# Reading an antibody interface on a Deinococcus ABM domain protein

The surface this binder covers combines a helical face, a loop rich in proline and the exposed edge of a strand, with acidic side chains scattered among its rings. It belongs to an ABM domain-containing protein from Deinococcus, and the binder is an antibody Fv. Every structure and every verdict on binding here comes from computation, not experiment.

The target sequence: MKYVLYQEFHSQSDVTPDLREMRSTYIQYPECDFGFVLRSVDHPETFILETHWNAHPVEIPPHFACDKYRFWTFEAL

The starting design: VH: QVQLVQSGAEVAKPGTSVKLSCKASGYTFGTLSAQWVKQRPGQGLEWIGTISLYSGRTGYAQKFQGKATLTADKSSKTVYMHLSSLASEDSAVYYCARYILELKGIREYWGQGTSVTVSS VL: DIVMTQSHLSMSTSLGDPVSITCKASQDIGGVLAWYQQKPGQSPRRLIYSASTRAIGVPDRFTGSGAGTDFTFTISSVQAEDLAVYYCQQYYSSPLTFGGGTKLEIK

Computed backbone of the complex, before any changes:
Amino acid sequence: MKYVLYQEFHSQSDVTPDLREMRSTYIQYPECDFGFVLRSVDHPETFILETHWNAHPVEIPPHFACDKYRFWTFEAL
Amino acid sequence: QVQLVQSGAEVAKPGTSVKLSCKASGYTFGTLSAQWVKQRPGQGLEWIGTISLYSGRTGYAQKFQGKATLTADKSSKTVYMHLSSLASEDSAVYYCARYILELKGIREYWGQGTSVTVSS
Amino acid sequence: DIVMTQSHLSMSTSLGDPVSITCKASQDIGGVLAWYQQKPGQSPRRLIYSASTRAIGVPDRFTGSGAGTDFTFTISSVQAEDLAVYYCQQYYSSPLTFGGGTKLEIK
Repeated sequence: MKYVLYQEFHSQSDVTPDLREMRSTYIQYPECDFGFVLRSVDHPETFILETHWNAHPVEIPPHFACDKYRFWTFEAL
Repeated sequence: QVQLVQSGAEVAKPGTSVKLSCKASGYTFGTLSAQWVKQRPGQGLEWIGTISLYSGRTGYAQKFQGKATLTADKSSKTVYMHLSSLASEDSAVYYCARYILELKGIREYWGQGTSVTVSS
Repeated sequence: DIVMTQSHLSMSTSLGDPVSITCKASQDIGGVLAWYQQKPGQSPRRLIYSASTRAIGVPDRFTGSGAGTDFTFTISSVQAEDLAVYYCQQYYSSPLTFGGGTKLEIK
């Protein structure tokens, strides 16, 4: 276990369906172990796609409209 | 293996509209999204908007809201862009680019471009 | 809107030489940047995304670097087929925006 990719999306619309599709794509990579689709309780316009990897992650850019997008890659210590 | 084929060149009068198409052919497991990009002669690239083929969600640059409308037909693997109220500044090449799911990932493919000429 | 600035409209180089193309964002975009190549008469092709990740099938002579506001695209040894216009694109914030392009020419 080596890396965690956090992808943060800001959208006024519920982008959960698109994020679930992205997660389904990620788990097809043998290097990706699993992932979570998260929505902030306090800021419902904020969504996270969190994926866990056994190698350096492959960032897939959003394929849907959203207001802002950024990401971070973390090494698991 | 995947090809994006865009509809043919358009010559149109000011004030009319055109509908461009972008069809994916070849073997695919699925299509996630399409983006449209404008390029006027001798100029750079300008993003118009995107449509998710999964959810139907669209987003547009403000400049193109009311000008461009994106729609999709999943069964034919075709995305459409409707351009309304054509004016001379709409004369350009329009590219579609699509994220397509393949066996082990997503690839970005580009169509060949469609030339639109708006003339009196 | 985030403005992407490529300060050089064109650059000349010799075959086999390295070349670097720069791109500056009007605000911090982290690493949410792509580089595109457009050869004469052809559609654009994405070469780099995530600032430094090569797309599938892209030769390793193409590299990208940078974060925040300043980004660099480098060809380590220019080949004849590399004659093109190169665009940076931010995908951090809607609307997505491209730089103005830098045309690579051979002396």

Binder residues carry H: or L: for the heavy or light chain, and target residues have no prefix. Numbering is sequential along each chain, not by an antibody scheme. Each variant is built on, and compared with, the best design so far, the incumbent.

## The light chain around Glu59

Should L:Ser50→Tyr be considered a gain-of-binding variant? No, it is predicted to lose a great deal of binding. The serine, in CDR-L2, hydrogen-bonds to Glu59 and rests against Phe71. With tyrosine, the model cannot place the antibody reliably. A hydroxyl is still present, but at the end of a large ring that probably does not fit here.

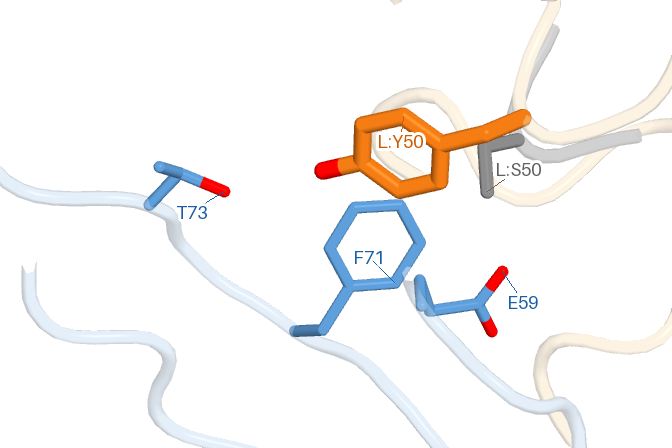
L:Ser50→Tyr, laid onto the earlier design's pose near Glu59, Phe71 and Thr73, with the old side chain gray, the new one orange and target residues blue. Each close-up shows one of several predicted models, with close polar atoms joined by dashes; only those that persist from model to model count as bonds in the text.

Does L:Tyr91→Phe make the binder stick better? No, predicted binding is far worse, and again no dependable pose emerges. This CDR-L3 tyrosine hydrogen-bonds to Glu59 while lying against Glu59, Pro61 and Tyr69. Phenylalanine lacks only the hydroxyl, which suggests that the bond to the carboxylate matters greatly.

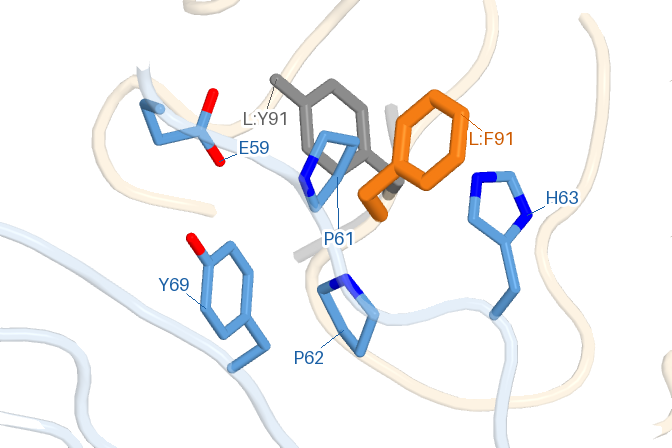
L:Tyr91→Phe beside Glu59, Pro61, His63 and Tyr69.

## The central loop and its flanks

Does H:Thr50→Glu outperform the incumbent? No, they are predicted to perform alike, so threonine stays. Both residues lie against Phe64 and Ala65 from CDR-H2. Glutamate's methylene groups may substitute for threonine's nonpolar surface, while its charge finds no evident partner.

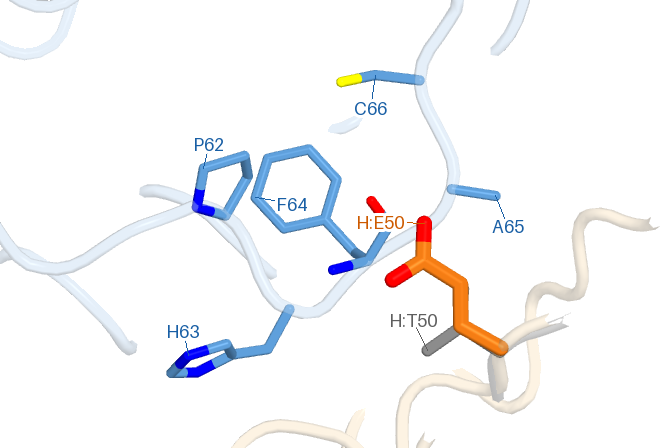
H:Thr50→Glu beside His63, Phe64 and Ala65.

Weaker or stronger: the binder with both H:Leu103→Phe and L:Ser50→Arg? Much weaker in the prediction, with no trustworthy pose. The CDR-H3 leucine only grazes Gln28, whereas the serine bonds to Glu59. Arginine might seem a natural partner for glutamate, but its bulk could pose the same problem as tyrosine's. With both mutations present, we cannot assign the loss to either.

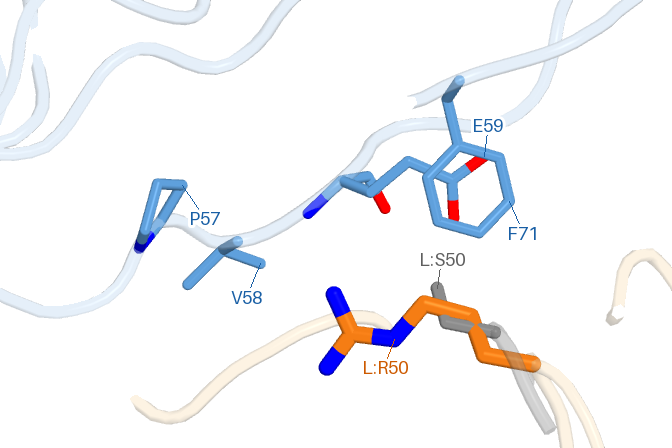
L:Ser50→Arg near Val58, Glu59 and Phe71.

Is H:Tyr99→Glu a gain-of-binding variant? Yes, it gains predicted binding and becomes the incumbent. The CDR-H3 tyrosine leans on His63, while glutamate merely brushes Ile60 and Pro61. Elsewhere, H:Ser52 meets Phe64, and H:Ser33 loses its hydrogen bond to the His63 backbone. These contacts do not readily explain the gain, though removing the ring may let the target loop settle differently.

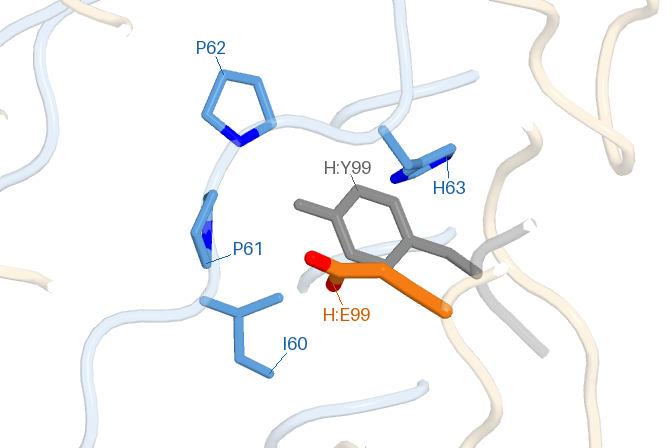
H:Tyr99→Glu near Ile60, Pro61, Pro62 and His63.

Would H:Ile51→Phe help the binder stick? No, it makes modelled binding worse. Either side chain leaves this CDR-H2 position only marginally in touch with His63. The cause may lie within the antibody, where a larger ring could disturb the support for the loop.

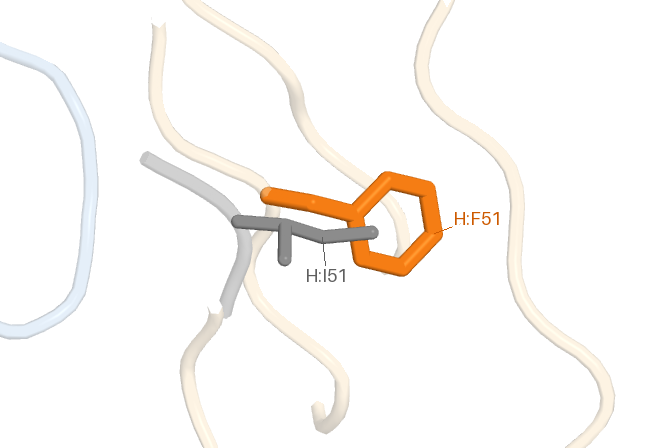
H:Ile51→Phe, with no target residue close enough to be drawn.

Does L:Ser94→Phe outperform the incumbent? No, it is predicted to underperform badly. The serine, in CDR-L3, makes a backbone-to-backbone hydrogen bond with Asp67 on the target's strand. Phenylalanine loses that bond and lies against Ala65. H:Leu101 gains contact with Tyr29, while H:Ser52 leaves Phe64. A side-chain change can break a backbone bond, here probably because accommodating the ring displaces the main chain.

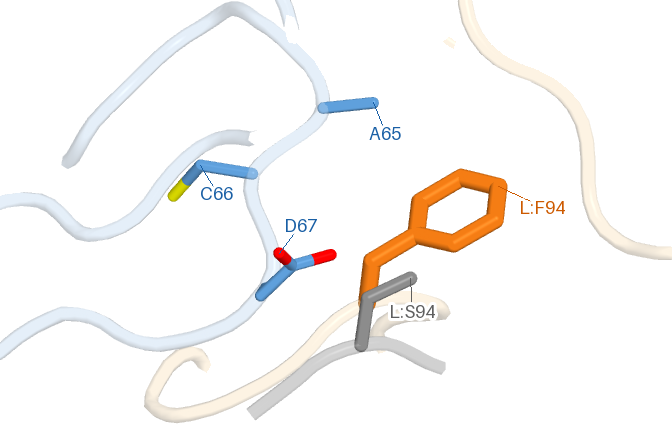
L:Ser94→Phe beside Ala65, Cys66 and Asp67.

## The helical face and CDR-H3

Weaker or stronger: H:Tyr54→Val together with H:Lys104→Leu? Stronger by prediction, and both mutations are carried forward. In CDR-H2, tyrosine covers Pro17 and Glu21, whereas valine sits against Asp18 and Glu21. In CDR-H3, lysine skims Tyr29, and leucine has no lasting target contact.

Around them, H:Arg57 gains a hydrogen bond to Ser13, and H:Ile106 replaces H:Leu101 against Thr25. L:Tyr92 loses contact with Lys68. Compact valine may suit the helix better, but neither mutation is tested alone, so the credit belongs to the pair.

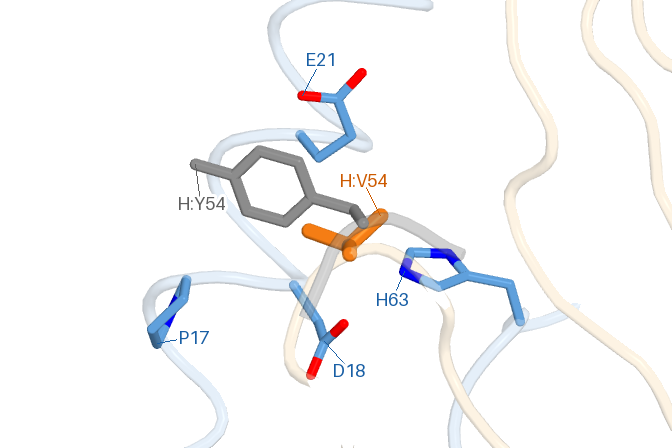
H:Tyr54→Val near Pro17, Asp18, Glu21 and His63.

Should H:Gly105→Ile count as a gain of binding? No, the computed effect is neutral, and glycine stays. This CDR-H3 glycine just reaches Tyr29, and isoleucine makes no consistent contact. Added hydrophobic surface presumably offers little unless the target buries it.

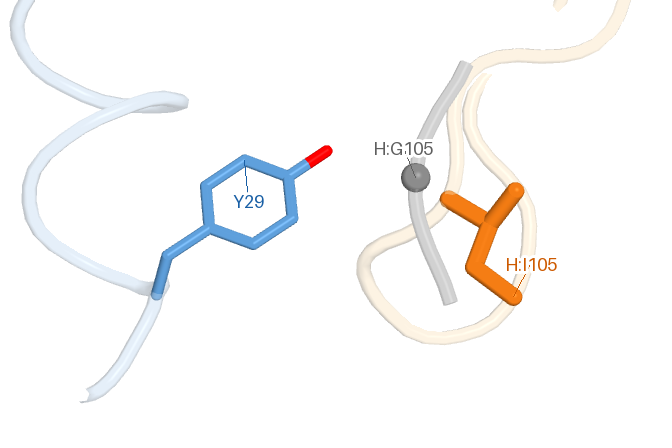
H:Gly105→Ile near Tyr29.

## The strand edge and His63

Do L:Ser50→Gly and L:Ser94→Asp together make the binder stick better? No, predicted binding is worse. Glycine gives up the hydrogen bond to Glu59 and retains only faint contact with Glu59 and Phe71. Aspartate preserves the backbone bond to Asp67 but brings a negative charge near that acidic residue. Either the missing hydroxyl or charge repulsion could be responsible.

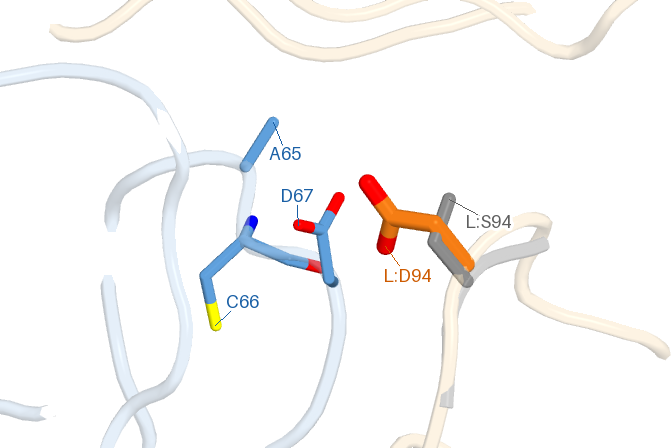
L:Ser94→Asp beside Ala65, Cys66 and Asp67.

Does H:Ser33→Asn outperform the incumbent? No, it falls far behind in the prediction. Both residues contact His63 from CDR-H1, and the visible loss is elsewhere, in the hydrogen bond from H:Arg57 to Ser13. That hardly accounts for so large a drop. The space beside His63 may be too tight for an amide.

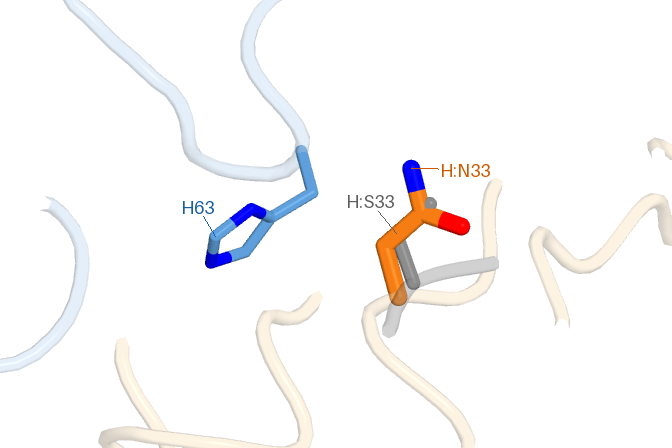
H:Ser33→Asn beside His63.

Weaker or stronger: L:Gly31→Asn combined with L:Ser93→Pro? Far weaker, the model predicts, and it finds no reliable binding arrangement. The CDR-L1 glycine lies just within reach of Phe71, and the CDR-L3 serine hydrogen-bonds to the Asp67 backbone. Proline removes the hydroxyl and constrains a loop that pairs with the target's strand. That is a plausible cause, although asparagine could also crowd the site.

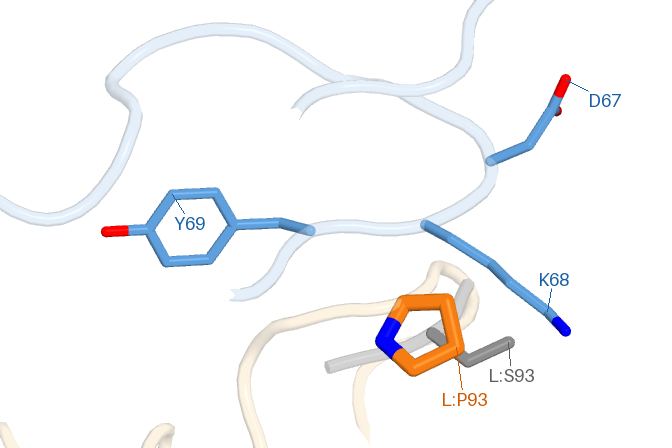
L:Ser93→Pro, laid onto the earlier design's pose beside Asp67, Lys68 and Tyr69.

## The region from Ser13 to His63

Is H:Arg57→Leu a gain-of-binding variant? Yes, it gains predicted binding and becomes the incumbent. The CDR-H2 arginine forms a salt bridge with Asp18, hydrogen-bonds to Ser13 and the Asp14 backbone, and touches Ser13 and Val15. Leucine keeps only the packing against Ser13. However, H:Ser33 recovers its bond to the His63 backbone, and H:Val54 reaches Pro17.

Exposed polar contacts compete with water, and fixing a flexible arginine in place has a cost. Its network may therefore be worth less than a better fit among its neighbours.

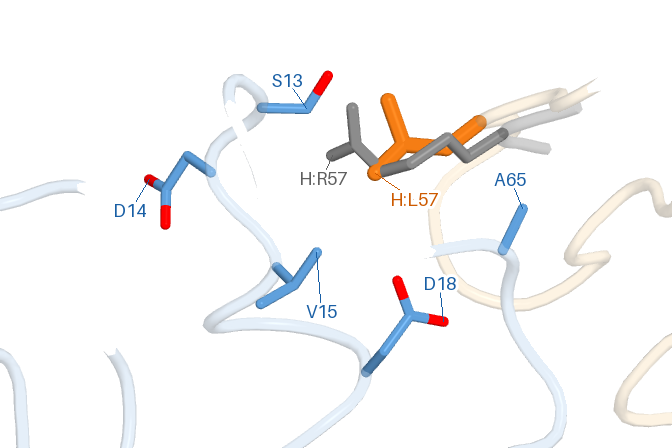
H:Arg57→Leu near Ser13, Asp14, Val15 and Asp18.

Does H:Ser52→Arg make the binder stick better? No, modelled binding is much worse. Serine hydrogen-bonds to Asp18 from CDR-H2. Arginine lies against Asp18 and Phe64 without forming a salt bridge, and bonds instead to Ser13 and the Phe64 backbone.

H:Leu32 and H:Ser33 both lose His63, turning to Met22 and the Pro62 backbone respectively, while H:Trp47 meets Ala65. The long side chain appears to push the heavy chain out of register, and the new contacts do not compensate.

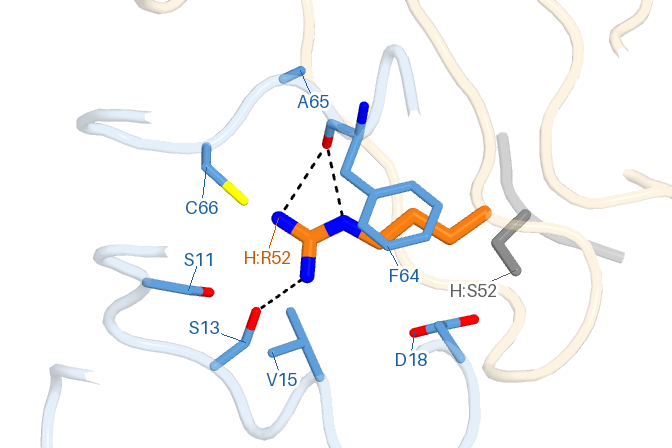
H:Ser52→Arg among Ser13, Asp18, Phe64 and Ala65.

Does H:Ser33→Thr outperform the incumbent? No, it is predicted to underperform. Threonine still touches His63 and adds Phe64, but the hydrogen bond moves from the His63 backbone to that of Pro62. H:Gln35 now contacts and bonds to His63, and H:Phe29 reaches Gln28.

Meanwhile, H:Leu32 loses His63, H:Ile106 loses Thr25, and L:Ser94 loses its backbone bond to Asp67. An extra methyl group seems enough to shift both chains, which fits the tight space suggested by asparagine.

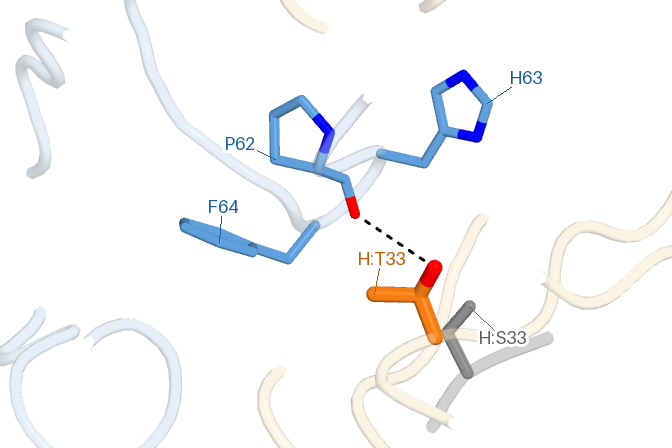
H:Ser33→Thr beside Pro62, His63 and Phe64.

## The heavy-chain rim and CDR-L3

Weaker or stronger: H:Phe29→Thr with H:Ile106→Val? Neither, as predicted binding holds about level, and the pair is not kept. Position H:29, in CDR-H1, has no stable target contact with either residue. The CDR-H3 isoleucine nestles against Thr25 and Ile60, while the shorter valine only skims these and Tyr29. In this combination, at least, looser packing there appears tolerable.

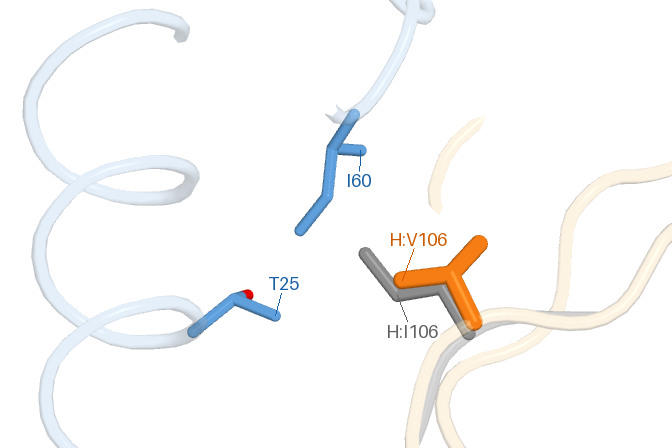
H:Ile106→Val near Thr25 and Ile60.

Should H:Gly105→Ile be considered a gain now that the incumbent carries H:Leu57? No, predicted binding is again neutral, and glycine remains. Neither residue engages the target consistently. H:Leu104 gains Gln28 and L:Tyr49 gains Val58, while H:Ser33 loses its bond to His63 and H:Val54 loses Pro17. These small exchanges may simply cancel.

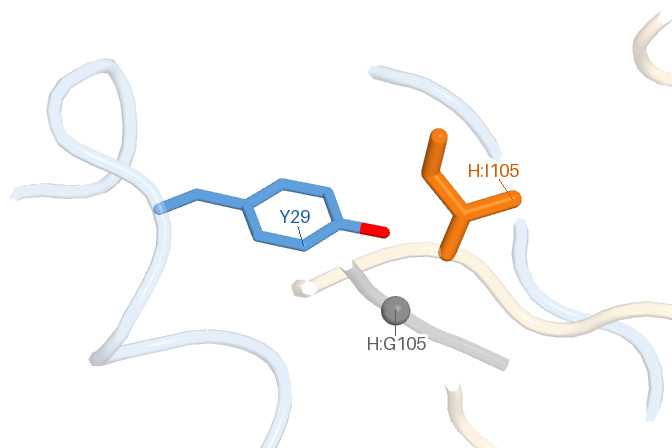
H:Gly105→Ile in the H:Leu57 background, near Tyr29.

Does L:Tyr92→Phe make the binder stick better? No, computed binding stays roughly where it was, so tyrosine is retained. Both residues make a backbone-to-backbone hydrogen bond with Tyr69 and lie against Arg70. Compare the neighbouring L:Tyr91, whose hydroxyl has a target partner. Here the backbone and ring make the contacts, so the hydroxyl appears dispensable.

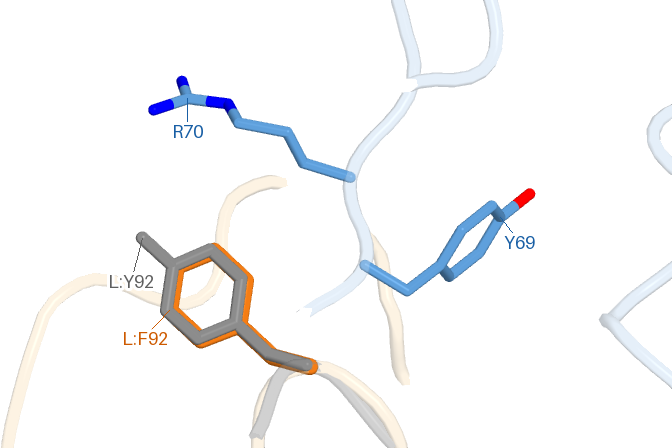
L:Tyr92→Phe beside Tyr69 and Arg70.

## The whole interface

The best design carries H:Tyr54→Val, H:Arg57→Leu, H:Tyr99→Glu and H:Lys104→Leu, with the light chain unchanged. It is predicted to bind far better than the starting design, and its interface is modelled with confidence.

The final design: VH: QVQLVQSGAEVAKPGTSVKLSCKASGYTFGTLSAQWVKQRPGQGLEWIGTISLVSGLTGYAQKFQGKATLTADKSSKTVYMHLSSLASEDSAVYYCAREILELLGIREYWGQGTSVTVSS VL: DIVMTQSHLSMSTSLGDPVSITCKASQDIGGVLAWYQQKPGQSPRRLIYSASTRAIGVPDRFTGSGAGTDFTFTISSVQAEDLAVYYCQQYYSSPLTFGGGTKLEIK

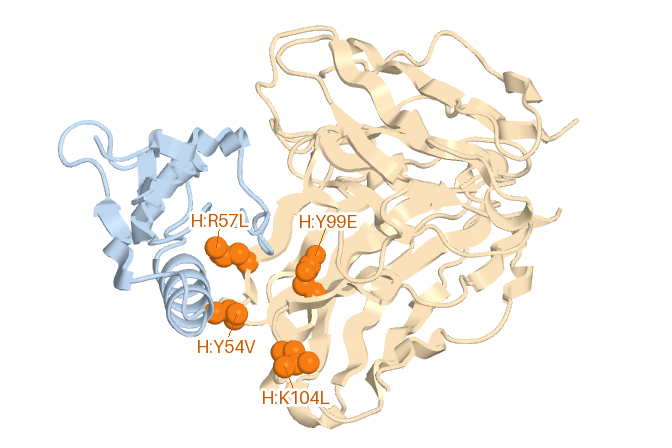
The whole final complex, with the target pale blue, the binder pale orange and the side chains that differ from the start as orange spheres.

What, then, does this target want? On the light chain, the predictions favor hydroxyls directed at Glu59, from a small serine at L:50 and a tyrosine at L:91. They also favor a CDR-L3 backbone that pairs with Asp67 and Tyr69, with either tyrosine or phenylalanine at L:92. L:Val32 against Tyr69 and Phe71, and the framework residue L:Tyr49 against Pro61, complete this side, although neither is varied.

On the heavy chain, they favor serine at H:33 beside His63 and serine at H:52, which joins H:Ser55 in bonding to Asp18. Nonpolar side chains supply the surrounding packing: H:Leu32 against Glu21 and His63, H:Val54 along the helix, H:Leu57 against Ser13, and H:Ile106 against Thr25 and Ile60. Glutamate is preferred to tyrosine at H:99, despite making little contact.

The predictions argue against added bulk at H:33, H:51, H:52, L:50 and L:94, against removing the L:Tyr91 hydroxyl and, less certainly, against proline at L:93. Placing arginine near the target's acids is no assurance of a gain. What the models seem to reward is a close fit that keeps the short hydrogen-bonding side chains and the paired backbone in position.